The site on the sulfurtransferase complex subunit TusB from Thalassotalea poses a mixed chemical problem. Its helices and strands expose hydrophobic side chains beside charged and polar groups. A binder must cover the first kind without leaving the second buried and unpaired.

Target sequence: MANLHIIRSSGFTHGKLQQCLATVIDDDAILLIDDGVYNLNHPELLKVIGSRPLFALEEHVIARGLTPSRSEVKYCDYNKFVALTLDADKVITWQ

The starting binder is a nanobody, numbered sequentially along its chain: QVQLQESGGGLVQPGGSLRLSCAASGSVDNILLMGWYRQAPGKQRELVAAIFYDGGTSYADSVKGRFTISRDNAKNTVYLQMNSLKPEDTAVYYCTAIIWGESARYWGQGTQVTVSS

Predicted starting complex, target first:
Amino acid sequence: MANLHIIRSSGFTHGKLQQCLATVIDDDAILLIDDGVYNLNHPELLKVIGSRPLFALEEHVIARGLTPSRSEVKYCDYNKFVALTLDADKVITWQ
Amino acid sequence: QVQLQESGGGLVQPGGSLRLSCAASGSVDNILLMGWYRQAPGKQRELVAAIFYDGGTSYADSVKGRFTISRDNAKNTVYLQMNSLKPEDTAVYYCTAIIWGESARYWGQGTQVTVSS
């Protein structure tokens, strides 16, 4: 039904966040992993926060010294990561 | 493309142990996760365990604490250590892989595990 967009890099150092945000349609979801979790503080993501499903892998957030505290974000474990991948029509990776 | 080769199934008594192996070949650098599904007669397939590109793991509630998934990166092989086996664990066990950017899963041929007195 909807696509899952996995962002693995920071919009502070790479252009993939902006490219992803320009590509998402309908009820597409975004999952932040690896350095992609730094986007939780990126102005371009914050402009649209709450407008679509937004997930972040909590283990990667904590490992990078970030606090998983944004109410608009669903912080997930690996079980949820598997479920998101299996439920999506396509998985599109931005890295 | 990824090819998956399973081994290690068999017949075991309740309380016993088995270790399943799944060797991956082909485009192994693009694997997001590898894991194990099982299907008992008359039931739908269920995910048993998965291991991710970064070493993270996921387990079904029914096997947590009894089964352990692990990976040998040098051999591109994933293992499922199954301890404290119960008759309810009887199923065909399939190795699976998901590739970055793909929705389709790759499947092995399956290996039978039978837990019976």

Each candidate is made from the reference, the best design so far, and compared with it. All structures and binding effects here are computational predictions, with no experimental measurement behind them.

## Candidate 1

Leu32→Phe in CDR1 is paired with Gly56→Phe in CDR2. Leu32 grazes target Phe81 and Thr85, and Gly56 grazes target Tyr78. From what the model says, the pair likely diminishes binding greatly. Phe32 reaches target Ile6 and Phe81, and Phe56 meets Tyr78, but binder Asp54 loses its hydrogen bond to target His60 and its packing against Tyr78. The added bulk may displace CDR2.

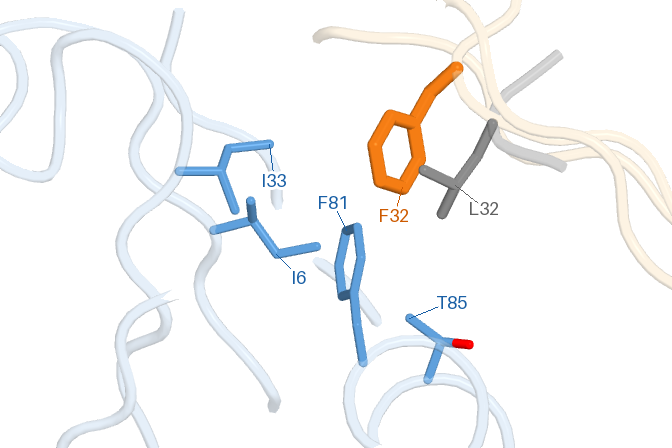
Leu32→Phe is shown with target Ile6, Phe81 and Thr85, with the old side chain gray, the new one orange and target residues blue. Each close-up shows one of several predicted models, with close polar atoms joined by dashes; a bond that most other predictions lack is treated as absent in the text.

## Candidate 2

Ser58→Asn replaces a residue that lies against target Tyr78 and hydrogen-bonds to Asn79, while Ile98→Trp enlarges a CDR3 contact with target Thr85. With these mutations, the binder is predicted to bind much less tightly. Asn58 lacks the hydrogen bond, and Trp98 extends to target Leu86. Either larger side chain may crowd the helical surface.

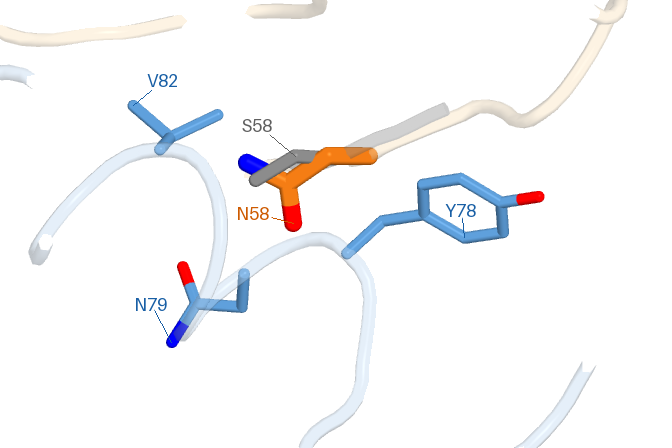
Ser58→Asn is shown beside target Tyr78, Asn79 and Val82.

## Candidate 3

Leu32→Phe returns with Gly56→Ser, again replacing light contacts with target Phe81, Thr85 and Tyr78. The pair seems to diminish predicted affinity sharply. Ser56 meets target Tyr78, and binder Asp54 suffers the same losses as before. Since serine is small, bulk at 56 is not the whole explanation: the loop may need glycine's flexibility, or Phe32 may be responsible.

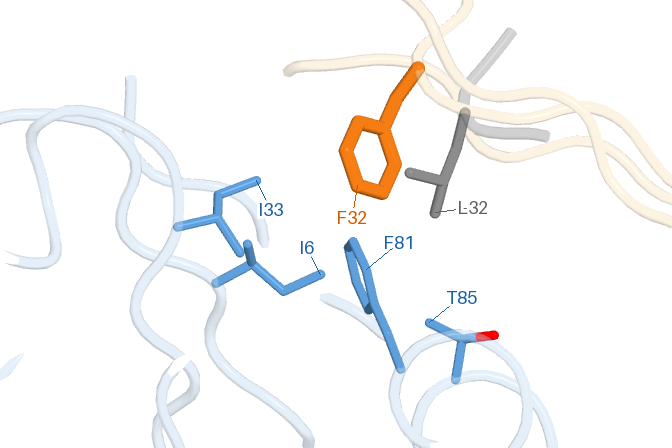
Leu32→Phe is shown among target Ile6, Ile33, Phe81 and Thr85.

## Candidate 4

Tyr53→Ile removes a CDR2 ring that rests on target Ile33 and Asp34 and hydrogen-bonds to the latter. Tyr59→Gln changes a residue in slight contact with target Asn79. The model indicates that binding likely weakens greatly. Ile53 only brushes target Arg8, and a new backbone hydrogen bond from Gln59 to Asn79 apparently cannot make up for the lost ring and hydroxyl.

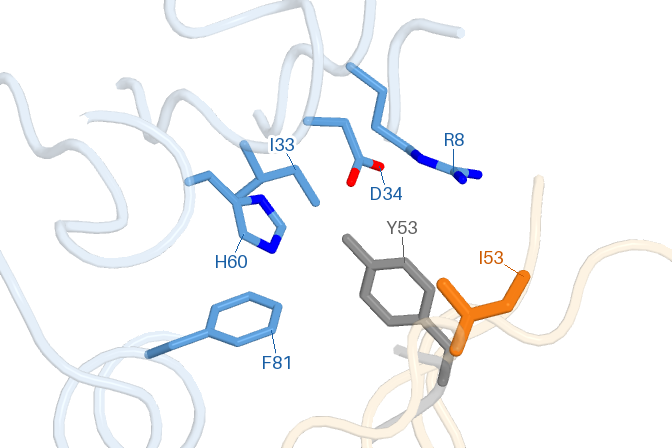
Tyr53→Ile is shown with target Arg8, Ile33 and Asp34.

## Candidate 5

Trp100→Phe shrinks the CDR3 ring lying against target Ile6, Arg8, Ile33 and Thr93. Glu102→Asp shortens a side chain that skims target Val91. With both, the binder is predicted to bind more tightly, and this becomes the reference. Phe100 keeps its partners except Ile6, and binder Arg105 gains a hydrogen bond to the backbone of target Ala88. The smaller ring may seat more easily, though Asp102 could contribute.

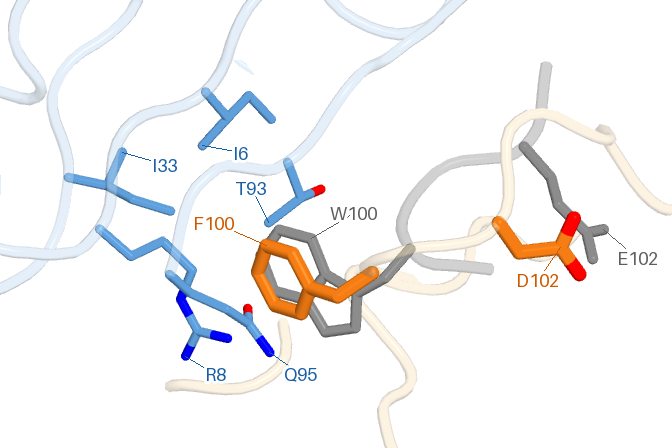
Trp100→Phe and Glu102→Asp are shown near target Ile6, Arg8, Ile33 and Thr93.

## Candidate 6

Leu32→Met and Leu33→Tyr alter CDR1, where Leu32 now contacts target Phe81 and Leu33 grazes target Val82 and Thr85. Together they seem to enhance predicted affinity, and both are carried forward. Met32 reaches target Ile6 as well as Phe81, while Tyr33 covers Val82 and Thr85 and hydrogen-bonds to the threonine. Flexible methionine may fill the hydrophobic space without a ring's rigidity, but neither mutation is tested alone.

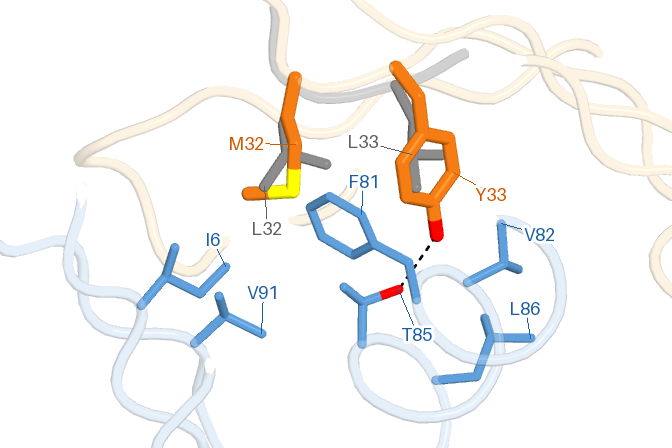
Leu32→Met and Leu33→Tyr are shown with target Ile6, Phe81, Val82 and Thr85.

## Candidate 7

Tyr53→Glu replaces the partner of target Ile33 and Asp34, and Tyr59→Gln changes a residue whose backbone now bonds to target Asn79. According to the model, the pair likely diminishes binding severely. The backbone bond survives, but Glu53 merely skims target Arg8. The lost tyrosine contacts are the likely cause, perhaps compounded by repulsion from target Asp34.

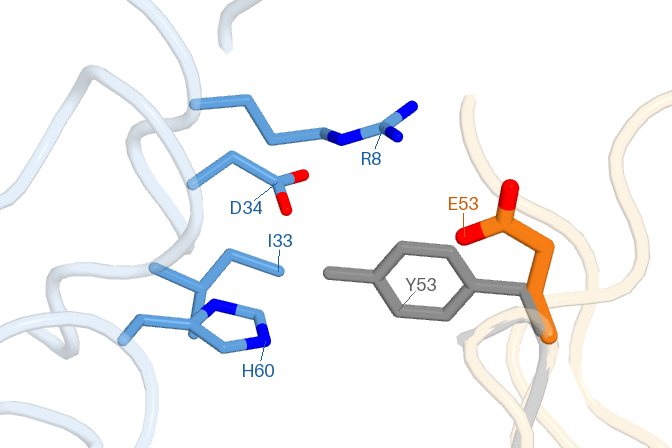
Tyr53→Glu is shown near target Arg8, Ile33, Asp34 and His60.

## Candidate 8

Gly56→Ala adds a methyl group where the binder grazes target Tyr78. Phe100→Leu removes the ring against target Arg8, Ile33 and Thr93. With these changes, the binder is expected to bind far less tightly. Ala56 meets Tyr78, but Leu100 misses Ile33, and binder Gly101 loses a backbone hydrogen bond to Thr93. Leucine may cover this surface poorly, or the loss of glycine may strain CDR2.

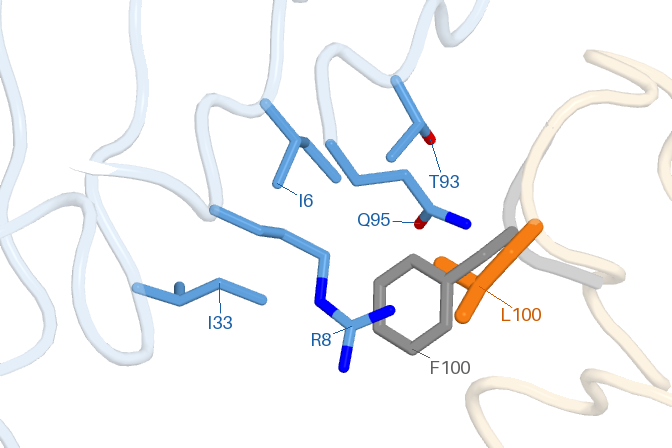
Phe100→Leu is shown with target Arg8, Ile33 and Thr93.

## Candidate 9

Met32→Asn puts a polar group in place of the contact with target Ile6 and Phe81. Asp54→Ser removes a carboxylate that hydrogen-bonds to target His60 and Tyr78. The pair seems to diminish predicted affinity greatly. The model cannot place this binder reliably, so any explanation is tentative, but a hydrophobic contact and a polar anchor are both put at risk.

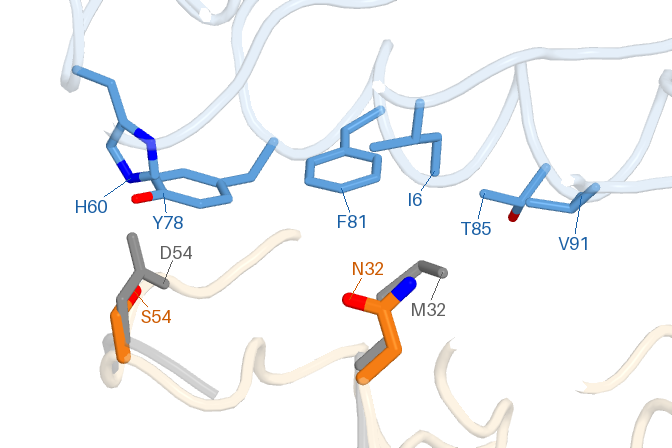
Met32→Asn and Asp54→Ser are laid onto the reference's pose near target Ile6, His60, Tyr78 and Phe81.

## Candidate 10

Tyr33→Val and Tyr53→Ile replace the rings that hydrogen-bond to target Thr85 and Asp34, respectively. On the model's evidence, binding likely falls steeply. No dependable pose emerges. Isoleucine at 53 also accompanies a large loss in candidate 4, which makes it the stronger suspect.

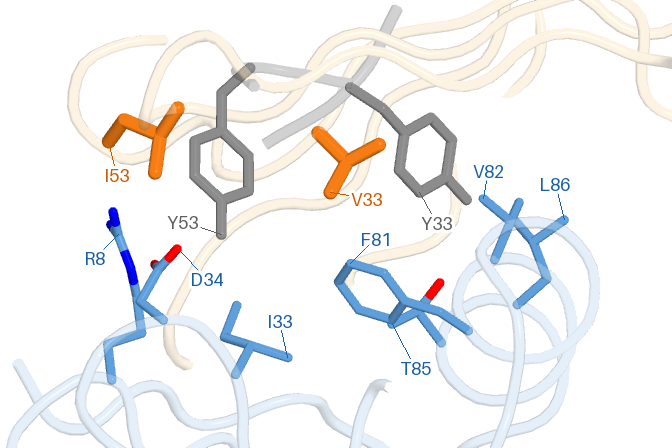
Tyr33→Val and Tyr53→Ile are shown with target Ile33, Asp34, Val82 and Thr85.

## Candidate 11

Met32→Phe changes the contact with target Ile6 and Phe81, and Arg105→Asn shortens a CDR3 residue that brushes target Thr85 and Leu86. With this pair, the binder is predicted to bind much less tightly. Phe32 trades Ile6 for Thr85, and Asn105 hardly reaches Leu86. Phenylalanine at 32 again accompanies a large loss, suggesting that a rigid ring fits poorly here.

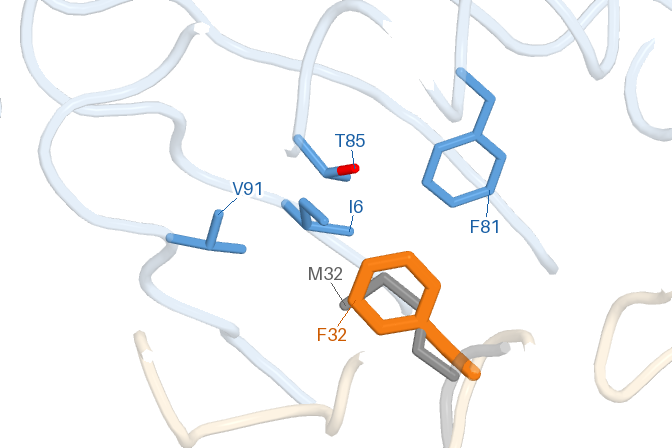
Met32→Phe is shown among target Ile6, Phe81, Thr85 and Val91.

## Candidate 12

Tyr53→Asp replaces the ring against target Ile33 and Asp34, while Thr57→Asp changes a residue that grazes target Tyr78. These mutations seem to diminish predicted affinity drastically. The binder's placement is too uncertain to assign contacts. Losing the tyrosine and adding negative charge near target Asp34 are plausible causes.

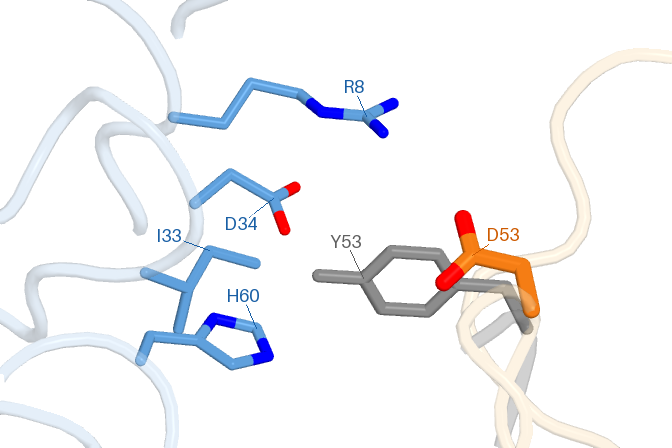
Tyr53→Asp is shown near target Arg8, Ile33, Asp34 and His60.

## Candidate 13

Ser58→Ala removes the hydroxyl bonded to target Asn79, and Arg105→Pro replaces a long side chain in light contact with target Thr85 and Leu86. From what the model says, the pair likely enhances binding, and it becomes the reference. Ala58 still lies against target Tyr78 and Asn79, Pro105 settles on Leu86, and binder Tyr37, Ile98 and Ser103 gain contacts. Compact nonpolar residues may allow a closer fit. The serine's hydrogen bond looks dispensable, so crowding is the better explanation for candidate 2.

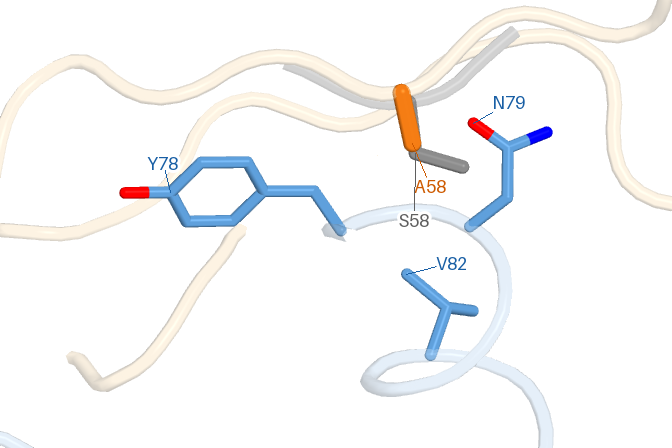
Ser58→Ala is shown beside target Tyr78, Asn79 and Val82.

## Candidate 14

Tyr59→Trp and Ser103→Val change residues whose backbones hydrogen-bond to target Asn79 and Val91, respectively; Ser103 also contacts target Lys90. With both, the binder is predicted to bind about as tightly, and the reference stays. All these contacts persist, as expected when the hydrogen bonds come from the main chain.

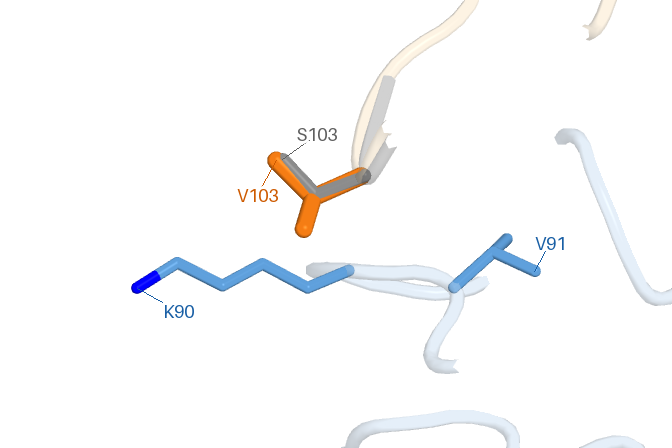
Ser103→Val is shown with target Lys90 and Val91.

## Candidate 15

Ile98→Leu and Pro105→Phe alter the CDR3 contacts with target Thr85 and Leu86, respectively. They seem to leave predicted affinity intact and are not adopted. Leu98 keeps Thr85 and Phe105 covers both residues, but binder Trp107 leaves Leu86 and binder Ser103 loses its backbone bond to target Val91. Gains and losses may cancel.

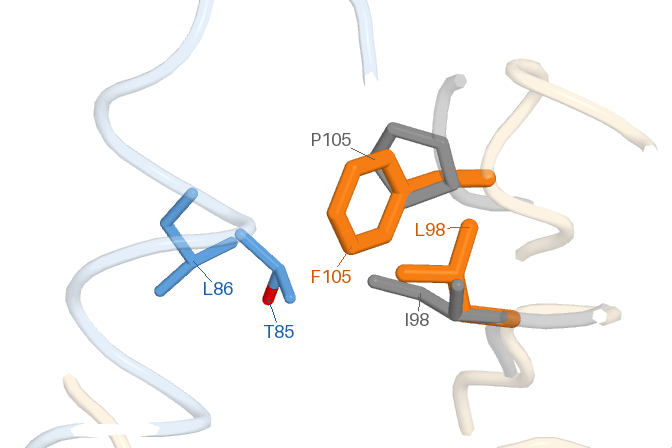
Pro105→Phe and Ile98→Leu are shown with target Thr85 and Leu86.

## Candidate 16

Tyr53→Leu replaces the partner of target Ile33 and Asp34. Phe100→Tyr adds a hydroxyl to the ring against target Arg8, Ile33 and Thr93. The model suggests that binding likely weakens. Tyr100 keeps those partners, whereas Leu53 makes no lasting contact. Hydrophobicity alone appears insufficient at 53.

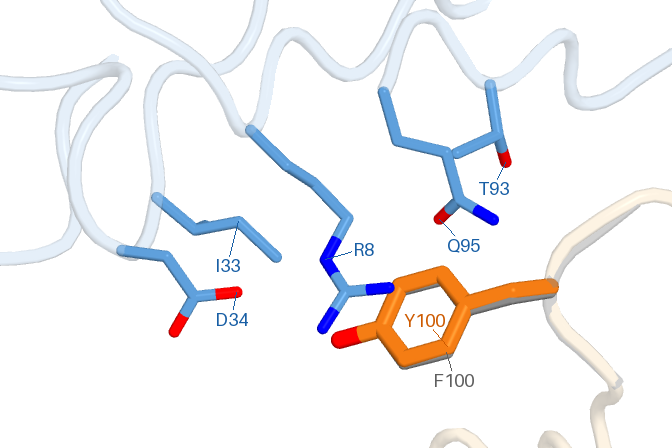
Phe100→Tyr is shown with target Arg8, Ile33, Asp34 and Thr93.

## Candidate 17

Phe52→Tyr modifies the ring lying on target Tyr78, Phe81 and Val82, and Tyr53→Trp enlarges its neighbor, which bonds to target Asp34. With these mutations, the binder is predicted to bind less tightly. Tyr52 adds hydrogen bonds to the target backbone. Trp53 keeps target Ile33 and reaches His60 and Phe81, but abandons Asp34. That lost bond may outweigh the new contacts.

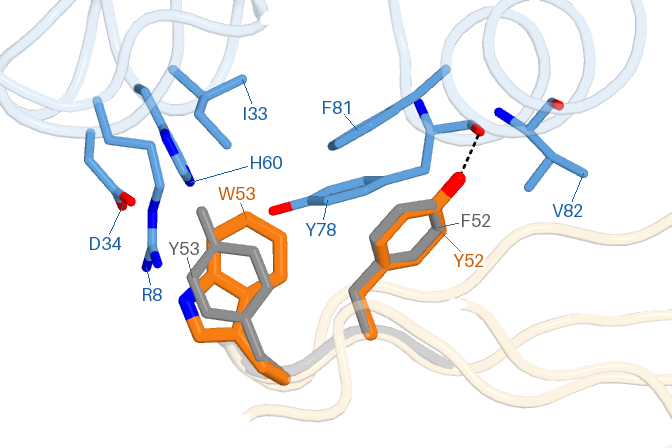
Tyr53→Trp and Phe52→Tyr are shown with target Ile33, Asp34, His60, Tyr78, Phe81 and Val82.

## Candidate 18

Phe100→Tyr, at the contact with target Arg8, Ile33 and Thr93, is now paired with Asp102→Ser, which skims target Val91. The pair seems to diminish predicted affinity. Both positions keep their contacts and only binder Trp107 slips off target Leu86, so the contacts explain little. Tyr100 may therefore also share responsibility in candidate 16.

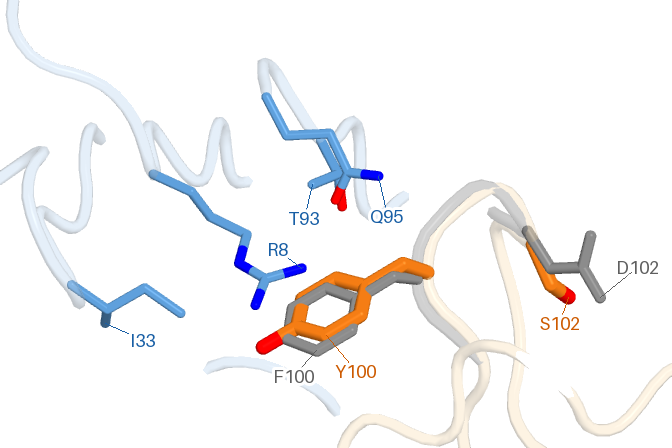
Phe100→Tyr and Asp102→Ser are shown near target Arg8, Ile33, Thr93 and Gln95.

## Candidate 19

Tyr33→Ala removes the ring that covers target Val82 and bonds to Thr85. Tyr59→Asn changes the residue whose backbone bonds to target Asn79. From what the model says, the pair likely has little effect on binding, and the reference stays. Ala33 makes no persistent contact, while Asn59 keeps the backbone bond. Tyr33 thus seems less important than its contacts suggest, pointing toward Met32 in candidate 6 and Ile53 in candidate 10.

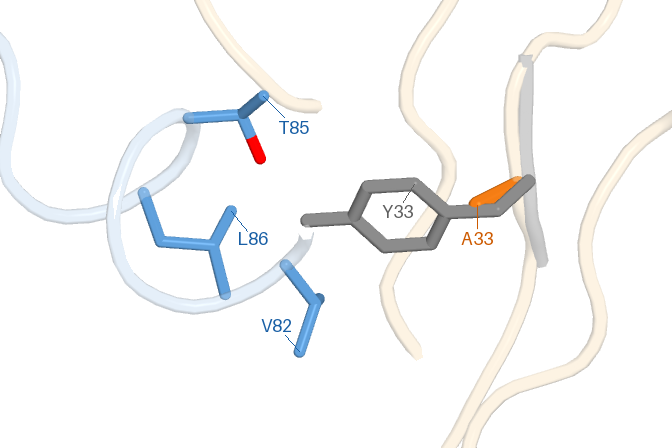
Tyr33→Ala is shown with target Val82, Thr85 and Leu86.

## What the target asks of a binder

The best design is candidate 13, which carries Leu32→Met, Leu33→Tyr, Ser58→Ala, Trp100→Phe, Glu102→Asp and Arg105→Pro. Its modelled interface is confident, and it is predicted to bind far better than the starting nanobody.

Final sequence: QVQLQESGGGLVQPGGSLRLSCAASGSVDNIMYMGWYRQAPGKQRELVAAIFYDGGTAYADSVKGRFTISRDNAKNTVYLQMNSLKPEDTAVYYCTAIIFGDSAPYWGQGTQVTVSS

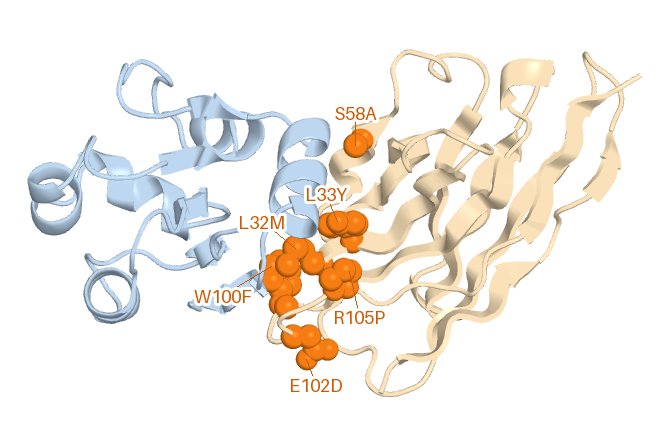
The final complex is shown with the target pale blue, the binder pale orange and the side chains that differ from the start as orange spheres.

The predictions favor a CDR2 with Phe52 on target Tyr78, Phe81 and Val82, Tyr53 bonded to target Asp34, and Asp54 bonded to target His60 and Tyr78. Tyr53 has the strongest support, since every candidate that replaces it fares worse. Glycine at binder position 56 and a small residue at 58 are also preferred.

Elsewhere they favor flexible, hydrophobic Met32 against target Ile6 and Phe81, Phe100 against target Arg8, Ile33 and Thr93, and nonpolar residues at 98 and 105 over target Thr85 and Leu86. Binder positions 59 and 103 bond through their backbones and appear tolerant, and position 33 can lose its ring.

The choices to avoid are acidic or aliphatic residues at 53, phenylalanine or asparagine at 32, any side chain at 56, and leucine or tyrosine at 100. Because all mutations come in pairs, these preferences remain inferences, firmest where an outcome recurs with different partners.